# Reworking a helical minibinder against a bacterial hemerythrin

The target is a hemerythrin from Hydrogenophilaceae, possibly one domain of a longer protein. Hemerythrins are helical proteins that classically bind oxygen at a pair of iron atoms. Structures and binding outcomes alike are computed by a prediction model here, not measured.

Target sequence: MANDKSGFTPLEWRPQLAVGHEKIDKDHKRLIELINEVQSLFVTHASMGVLTLALDALHDYTRDHFAREESVMRKIDYPHFHKHAQAHETLVRRLNDLTEKILLAHSQQTSADSLPKENKEALLQLLRDWLIHHVIQEDLKMRDYLLGAAV

The binder is an 80-residue helical minibinder.

Starting design: SKEEKEKEKAIRKLRRQLAIRYLENWLSGKATASPEELKAILSWLEGNLKKYAPKDMTDEEYRYGKSVYERALRKYKESQ

Folding the sequences together gives this model.
Amino acid sequence: MANDKSGFTPLEWRPQLAVGHEKIDKDHKRLIELINEVQSLFVTHASMGVLTLALDALHDYTRDHFAREESVMRKIDYPHFHKHAQAHETLVRRLNDLTEKILLAHSQQTSADSLPKENKEALLQLLRDWLIHHVIQEDLKMRDYLLGAAV
Amino acid sequence: SKEEKEKEKAIRKLRRQLAIRYLENWLSGKATASPEELKAILSWLEGNLKKYAPKDMTDEEYRYGKSVYERALRKYKESQ
């Protein structure tokens, strides 16, 4: 019988994801690593204690990364700054809402294995599809403007 | 936004309370914990108390959290 596991495949950095700014591209590589670490905790059956620490690290890095991106966008006078910053606010809000749901479940349960399936699926969806779609949909649009600013 | 930053503060406070409760349960013998888990939680709680004590906590809350941390760290080191 084929191994029909859903919900976890490690994300990979690919050169096509590069926006052409050293620090931003380094951030995207690190975010992929952090997302993979969170996802692996469901496979290894980690405790809620370990899971919530990994989510804290991801949240803090995401906040720092968005601040760095917005600083770059201001520096180059990026014409789509407000739309891009709004997308950042939406992502942060979704991450905070999901984190709150997970922490409330932790206060009622002691093991990550006991998280409701809905919460696990929402986390996987946020980490894989939505954060990566932000890079492809919004961050890559900066590439042409970063190259032009260097001229 | 201001609303989102207030939510993040509430989340940070809750996570700290859960970490302190975890260490209290371990100290009292109500729960067991792996050395790896204890090391991660102790390291995180130390940083959280240091960074956020003047912003998030009363003096009483800080002294209590610090006391739990120090007792847990001592027990952890003695078991290694």

The site lies mainly on two helical stretches of the target, M48 to R63 and V92 to S107. It is mixed in character. L53, L55, L103 and L104 offer greasy surface, D56, D97 and E100 carry negative charge, and R63 and R93 carry positive charge.

In the starting model, the binder's helix 1 supplies most of the contacts, through E4, K7, E8, I11, L14, R15 and L18. Helix 2 adds E37, near the target's S47 and V50, and W44, which meets L53 and D56. Each step below is compared with the baseline, the best design so far.

## Step 1: E8D

E8 sits on the binder's helix 1. It forms a salt bridge with the target's R63, hydrogen-bonds to H59 and N96, and lies against both of those residues. The mutation to D keeps the negative charge but shortens the side chain.

Predicted binding is much weaker, and the starting design remains the baseline. The model no longer places the binder with confidence, so D8 has no contacts to read. Perhaps the shorter acid cannot reach the same partners.

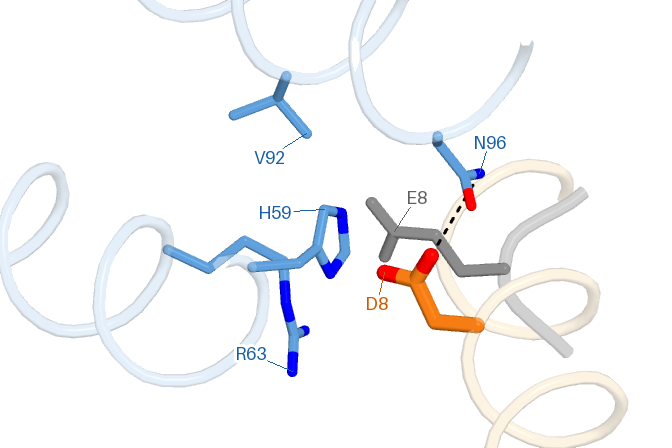
E8D, with the target's H59, R63, V92 and N96 in blue, the old side chain in gray and the new one in orange. Throughout, dashed lines are the polar contacts of just the one model drawn; some don't hold up in repeat predictions, and the text doesn't count them.

## Step 2: R15V

R15, two helical turns further along, pairs with the target's D56 through a salt bridge and also hydrogen-bonds to the backbone of T52. V replaces this long, charged side chain with a small, greasy one.

The change is predicted to be strongly deleterious, so the baseline stays. No reliable binding pose comes back. Valine is much shorter than arginine, and it probably covers too little of the surface around D56.

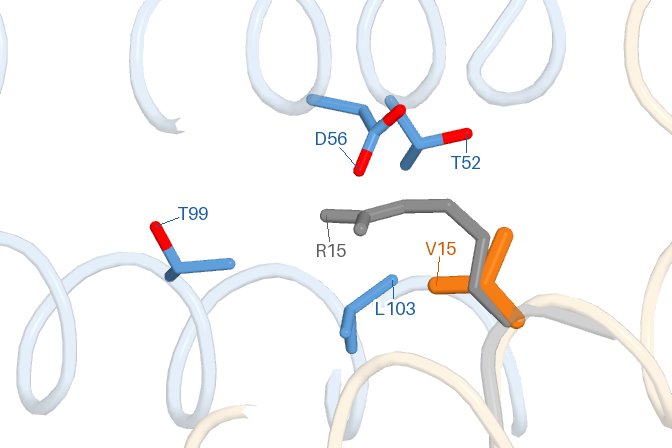
R15V laid onto the earlier design's pose, with the target's T52, D56, T99 and L103.

## Step 3: I11L/R15L

Two mutations come together. I11 rests against the target's N96 and E100, and L keeps its size and greasy character while changing its shape. R15 again gives up its contacts with T52 and D56, this time to L.

The pair is expected to reduce affinity greatly, and the baseline is unchanged. The predicted complex is too uncertain to show what either leucine touches. Nothing here separates the two mutations, so the loss cannot be assigned to one of them.

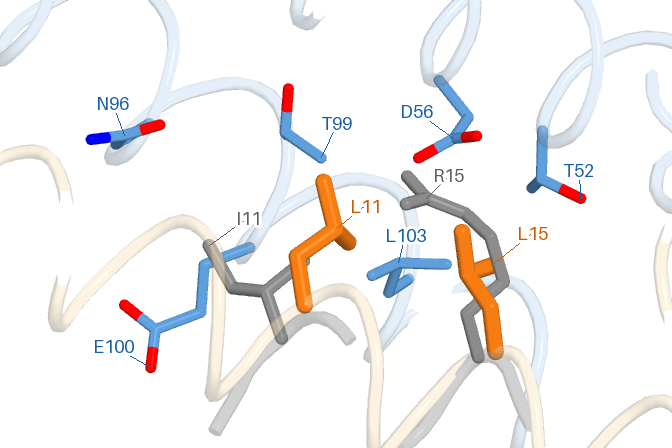
I11L and R15L laid onto the earlier design's pose, with the target's T52, D56, N96, T99, E100 and L103.

## Step 4: K7E

K7 faces an acidic patch, forming salt bridges with the target's D97 and E100 and lying along N96 and E100. E reverses its charge.

Predicted binding is far weaker, and the baseline holds. The model gives no dependable placement for E7. The likely reason is repulsion, since a negative side chain now faces two negative target residues.

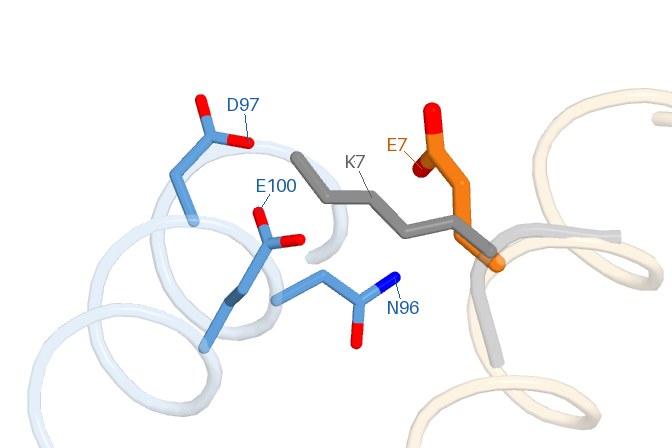
K7E laid onto the earlier design's pose, with the target's N96, D97 and E100.

## Step 5: K7H

The same lysine, with the same contacts to N96, D97 and E100, is now replaced by H. This side chain is shorter and, near neutral pH, mostly uncharged.

The mutation is predicted to be severely deleterious, and the baseline does not move. Once more the binder's position cannot be trusted, so H7 has no contacts to report. Histidine probably offers D97 and E100 too little positive charge.

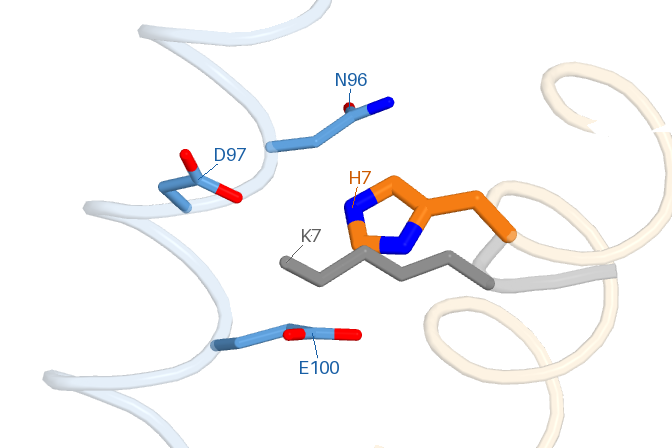
K7H, with the target's N96, D97 and E100.

## Step 6: A10R

A10 is on helix 1 but has no lasting contact with the target. R adds a long, positively charged side chain there.

This mutation is predicted to be beneficial, and A10R becomes the new baseline. R10 forms a salt bridge with the target's E100. K7 gives up its own contacts with E100, so the acid changes partners. The gain plausibly comes from placing a second positive charge beside the acidic patch.

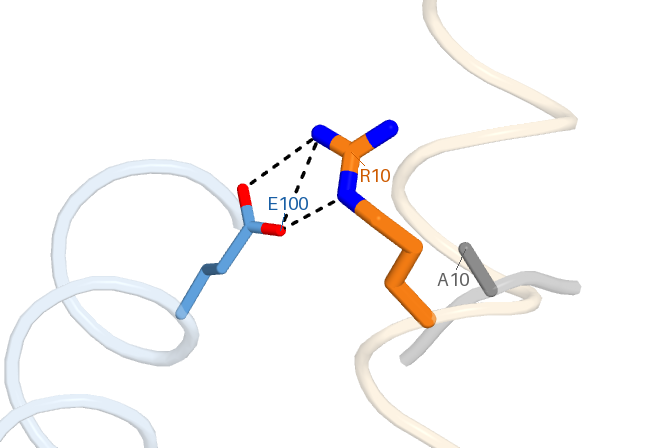
A10R, with the target's E100.

## Step 7: E8D

The mutation from the first step is tried again, now with R10 present. In this baseline, E8 forms a salt bridge with the target's R63 and hydrogen-bonds to N96.

Affinity is again expected to fall sharply, and the A10R design stays as the baseline. The interface cannot be modelled reliably, and D8 shows no contacts. Since D and E carry the same charge, side-chain length is the likelier problem.

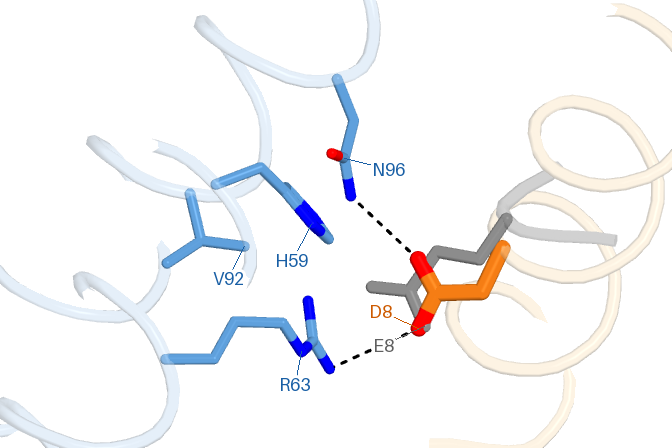
E8D in the A10R design, with the target's H59, R63, V92 and N96.

## Step 8: E4P/E8Q

E4, near the start of helix 1, lies against the target's R93 and hydrogen-bonds to N96. It becomes P. E8, with its links to R63 and N96, becomes Q, which is similar in size but uncharged.

Together the mutations are predicted to be highly deleterious, and the baseline is kept. No trustworthy pose is left to inspect. Proline fits poorly within helices and glutamine cannot form a salt bridge with R63, but the pair does not show which change matters more.

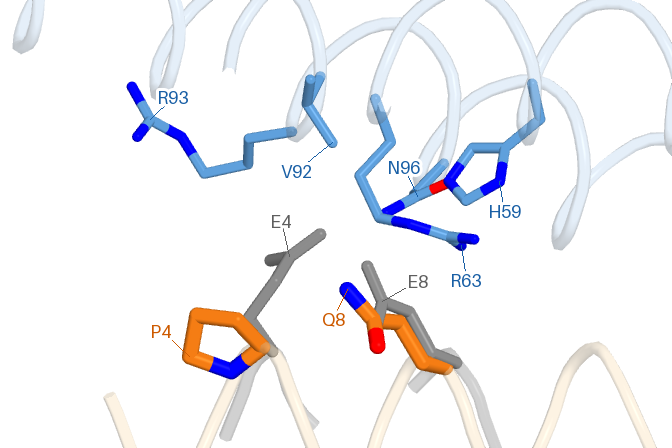
E4P and E8Q, with the target's H59, R63, V92, R93 and N96.

## Step 9: W44Y

W44 is the main aromatic contact from helix 2. It lies against the target's L53 and D56 and hydrogen-bonds to D56. Y keeps an aromatic ring but makes it smaller.

The mutation is predicted to be neutral, and the baseline is retained. Y44 still covers L53 but loses both contacts with D56. The shared aromatic contact with L53 may be enough to hold predicted binding level.

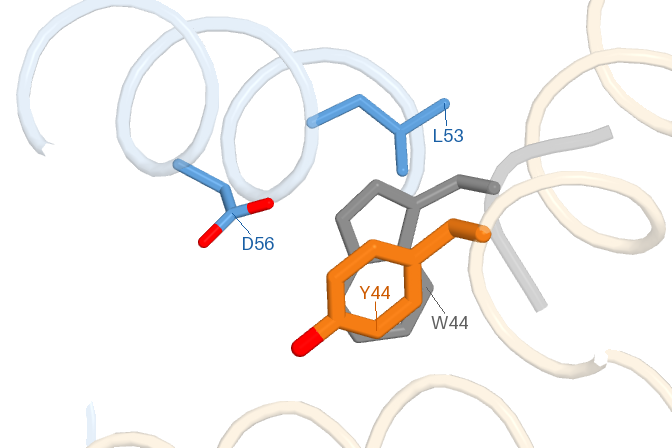
W44Y, with the target's L53 and D56.

## Step 10: E8P/R15K

E8 still bridges to the target's R63 and hydrogen-bonds to N96, and it becomes P. R15 lies against T52 and D56, hydrogen-bonds to T52, and forms a salt bridge with D56. It becomes K, which keeps the positive charge.

Predicted binding drops heavily, and the baseline stands. The model cannot settle on a pose, so neither new residue has readable contacts. Proline in the middle of a helix is a plausible cause, but K15 is not tested alone.

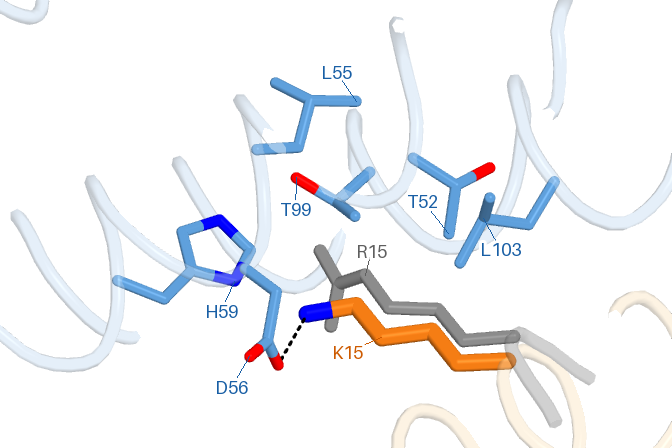
R15K from this pair, with the target's T52, L55, D56, H59, T99 and L103.

## Step 11: R10I

R10 holds its salt bridge with the target's E100. I replaces it with a shorter, greasy side chain that cannot pair with an acid.

Predicted binding is weaker, though without the collapse seen in some other steps, and R10 stays in the baseline. I10 makes only marginal contact with E100. K7 swings back to bridge E100 and gives up its packing against D97, while L18 gains contact with M48. These gains do not appear to make up for the missing charge at position 10.

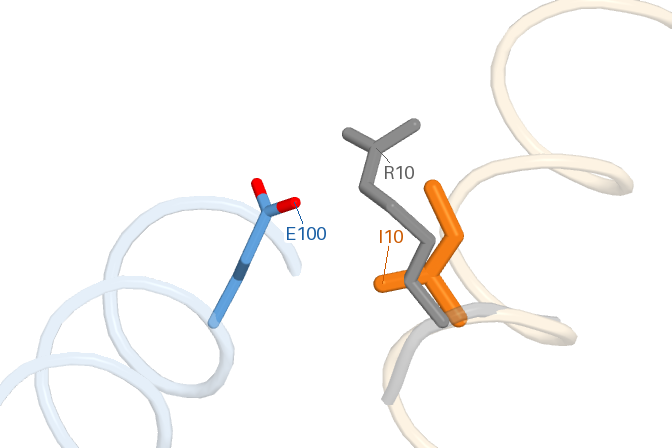
R10I, with the target's E100.

## Step 12: R21F

R21 lies further along helix 1, at the edge of the interface, with only slight contact with the target's H106, S107 and Q109. F exchanges its charge for a greasy aromatic ring.

The mutation is expected to reduce affinity by a wide margin, and the baseline remains. F21 finds no stable partner on the target. Losing such slight contacts does not explain so large an effect, and the cause stays open.

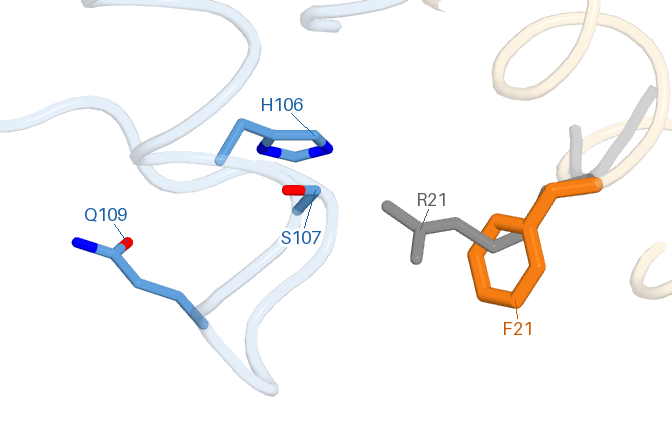
R21F, with the target's H106, S107 and Q109.

## Step 13: R15M/Q17M

R15 makes its salt bridge with the target's D56 and its hydrogen bonds to T52. Q17 has no lasting contact. Both become M, a long, flexible and uncharged side chain.

The pair is predicted to enhance affinity, and it joins A10R in the new baseline. M15 spreads over T52, L55, D56 and L103, and M17 reaches S107. Elsewhere, Y22 gains contact with G49 and I11 loses T99. Broader greasy contact may outweigh the lost salt bridge, but the two methionines are not separated.

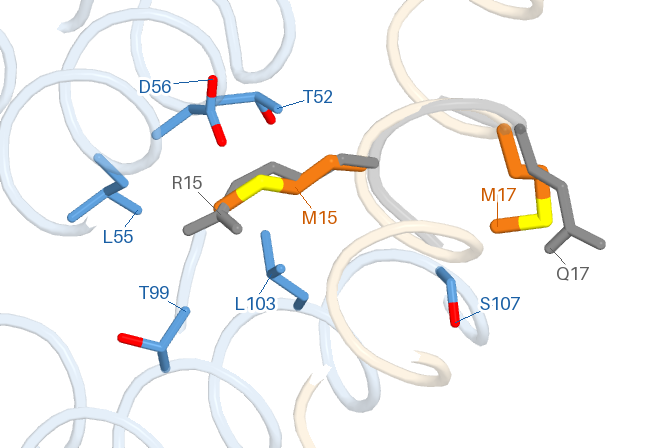
R15M and Q17M, with the target's T52, L55, D56, T99, L103 and S107.

## Step 14: L18Y

L18 rests on the target's L103 and H106. Y brings a larger aromatic side chain with a polar hydroxyl group.

Here too the mutation is predicted to be beneficial, and L18Y enters the baseline. Y18 touches M48, L103, H106 and S107, and its side chain hydrogen-bonds to the backbone of L103 and S107. R21 loses a hydrogen bond to the backbone of S107. Tyrosine's added size and polarity probably account for the gain.

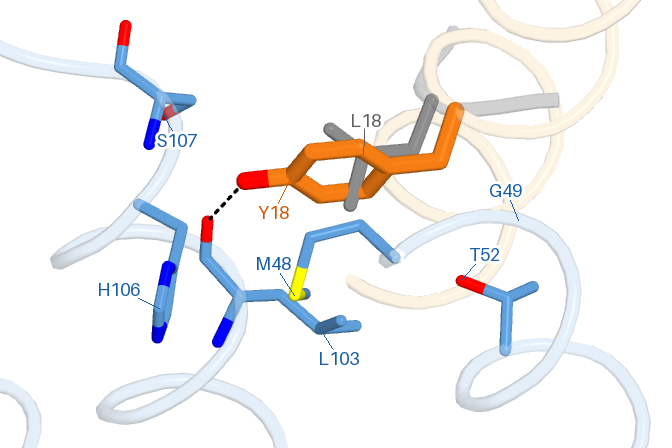
L18Y, with the target's M48, G49, T52, L103, H106 and S107.

## Step 15: Y18H

The new Y18, with its packing and its hydrogen bonds to the backbone of L103 and S107, is replaced by H. This ring is smaller but also polar.

Predicted binding is essentially unchanged, and Y18 is kept. H18 still lies against M48, L103 and H106 and hydrogen-bonds to the backbone of L103, but it loses S107. Histidine probably does enough of the same work, being both aromatic and polar.

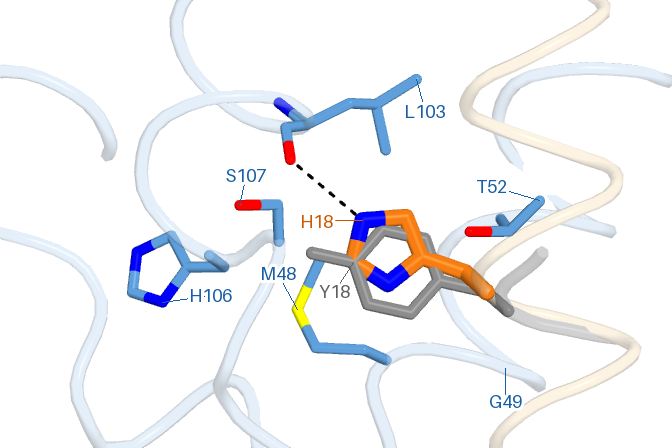
Y18H, with the target's M48, G49, T52, L103, H106 and S107.

## Step 16: M15D

M15 covers the target's T52, L55, D56 and L103. D puts a short, negatively charged side chain in its place.

Affinity is expected to fall drastically, and the baseline is unchanged. The binder has no well-defined position in the model. A negative charge placed near D56 and greasy neighbors is a likely cause.

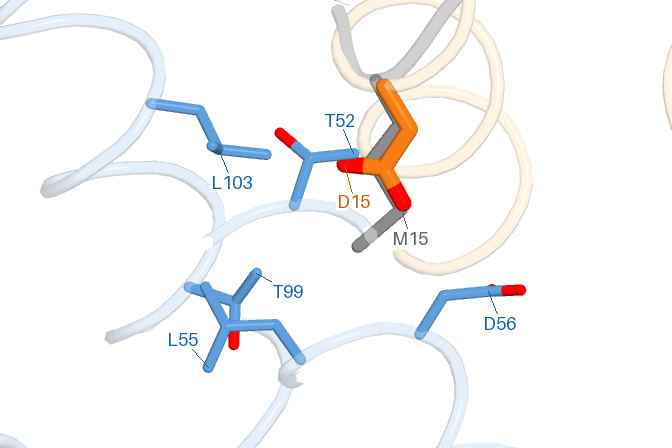
M15D laid onto the earlier design's pose, with the target's T52, L55, D56, T99 and L103.

## The best design

The best design is the one reached at step 14. It carries A10R, R15M, Q17M and L18Y, and its predicted binding is far stronger than that of the starting design. The model places its interface with confidence.

Best design: SKEEKEKEKRIRKLMRMYAIRYLENWLSGKATASPEELKAILSWLEGNLKKYAPKDMTDEEYRYGKSVYERALRKYKESQ

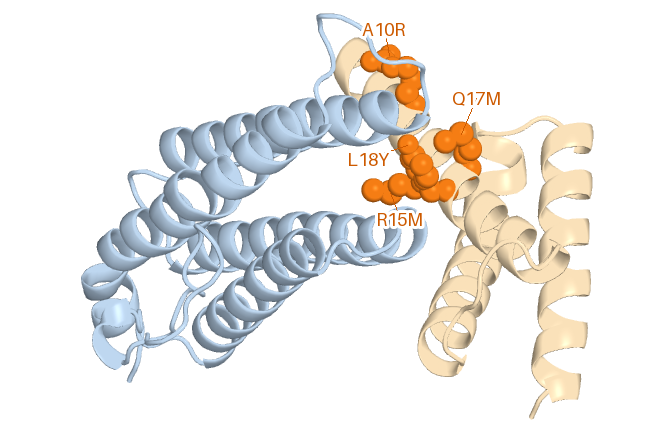
The whole complex, with the target in pale blue, the binder in pale orange and the side chains that differ from the start as orange spheres.

## What this target wants from a binder

The predictions favor a helix 1 whose character changes along its length. Near its start, the target's D97 and E100 call for positive charge. Lysine is favored at position 7, where both glutamate and histidine fail badly, and arginine at position 10, where alanine and isoleucine are both weaker. Acidic residues facing this patch are best avoided.

Position 8 favors glutamate, which meets N96 and, in several of the models, R63. Aspartate fails in two backgrounds, so the right charge on a shorter side chain is not enough. Glutamine and proline fail there only alongside other mutations. Proline within this helix still looks risky.

Further along, the surface around L55, D56 and L103 favors greasy reach. Methionine at position 15 suits it, though its benefit is seen only together with M17. Valine and aspartate do poorly there, while leucine and lysine are tested only in pairs. Position 18 favors an aromatic, polar side chain. Tyrosine is predicted to beat leucine, and histidine roughly matches tyrosine.

On helix 2, position 44 needs an aromatic ring over L53, and tryptophan and tyrosine serve about equally well. Arginine at position 21 is best left alone, since phenylalanine is predicted to cost a great deal there for reasons the contacts do not show.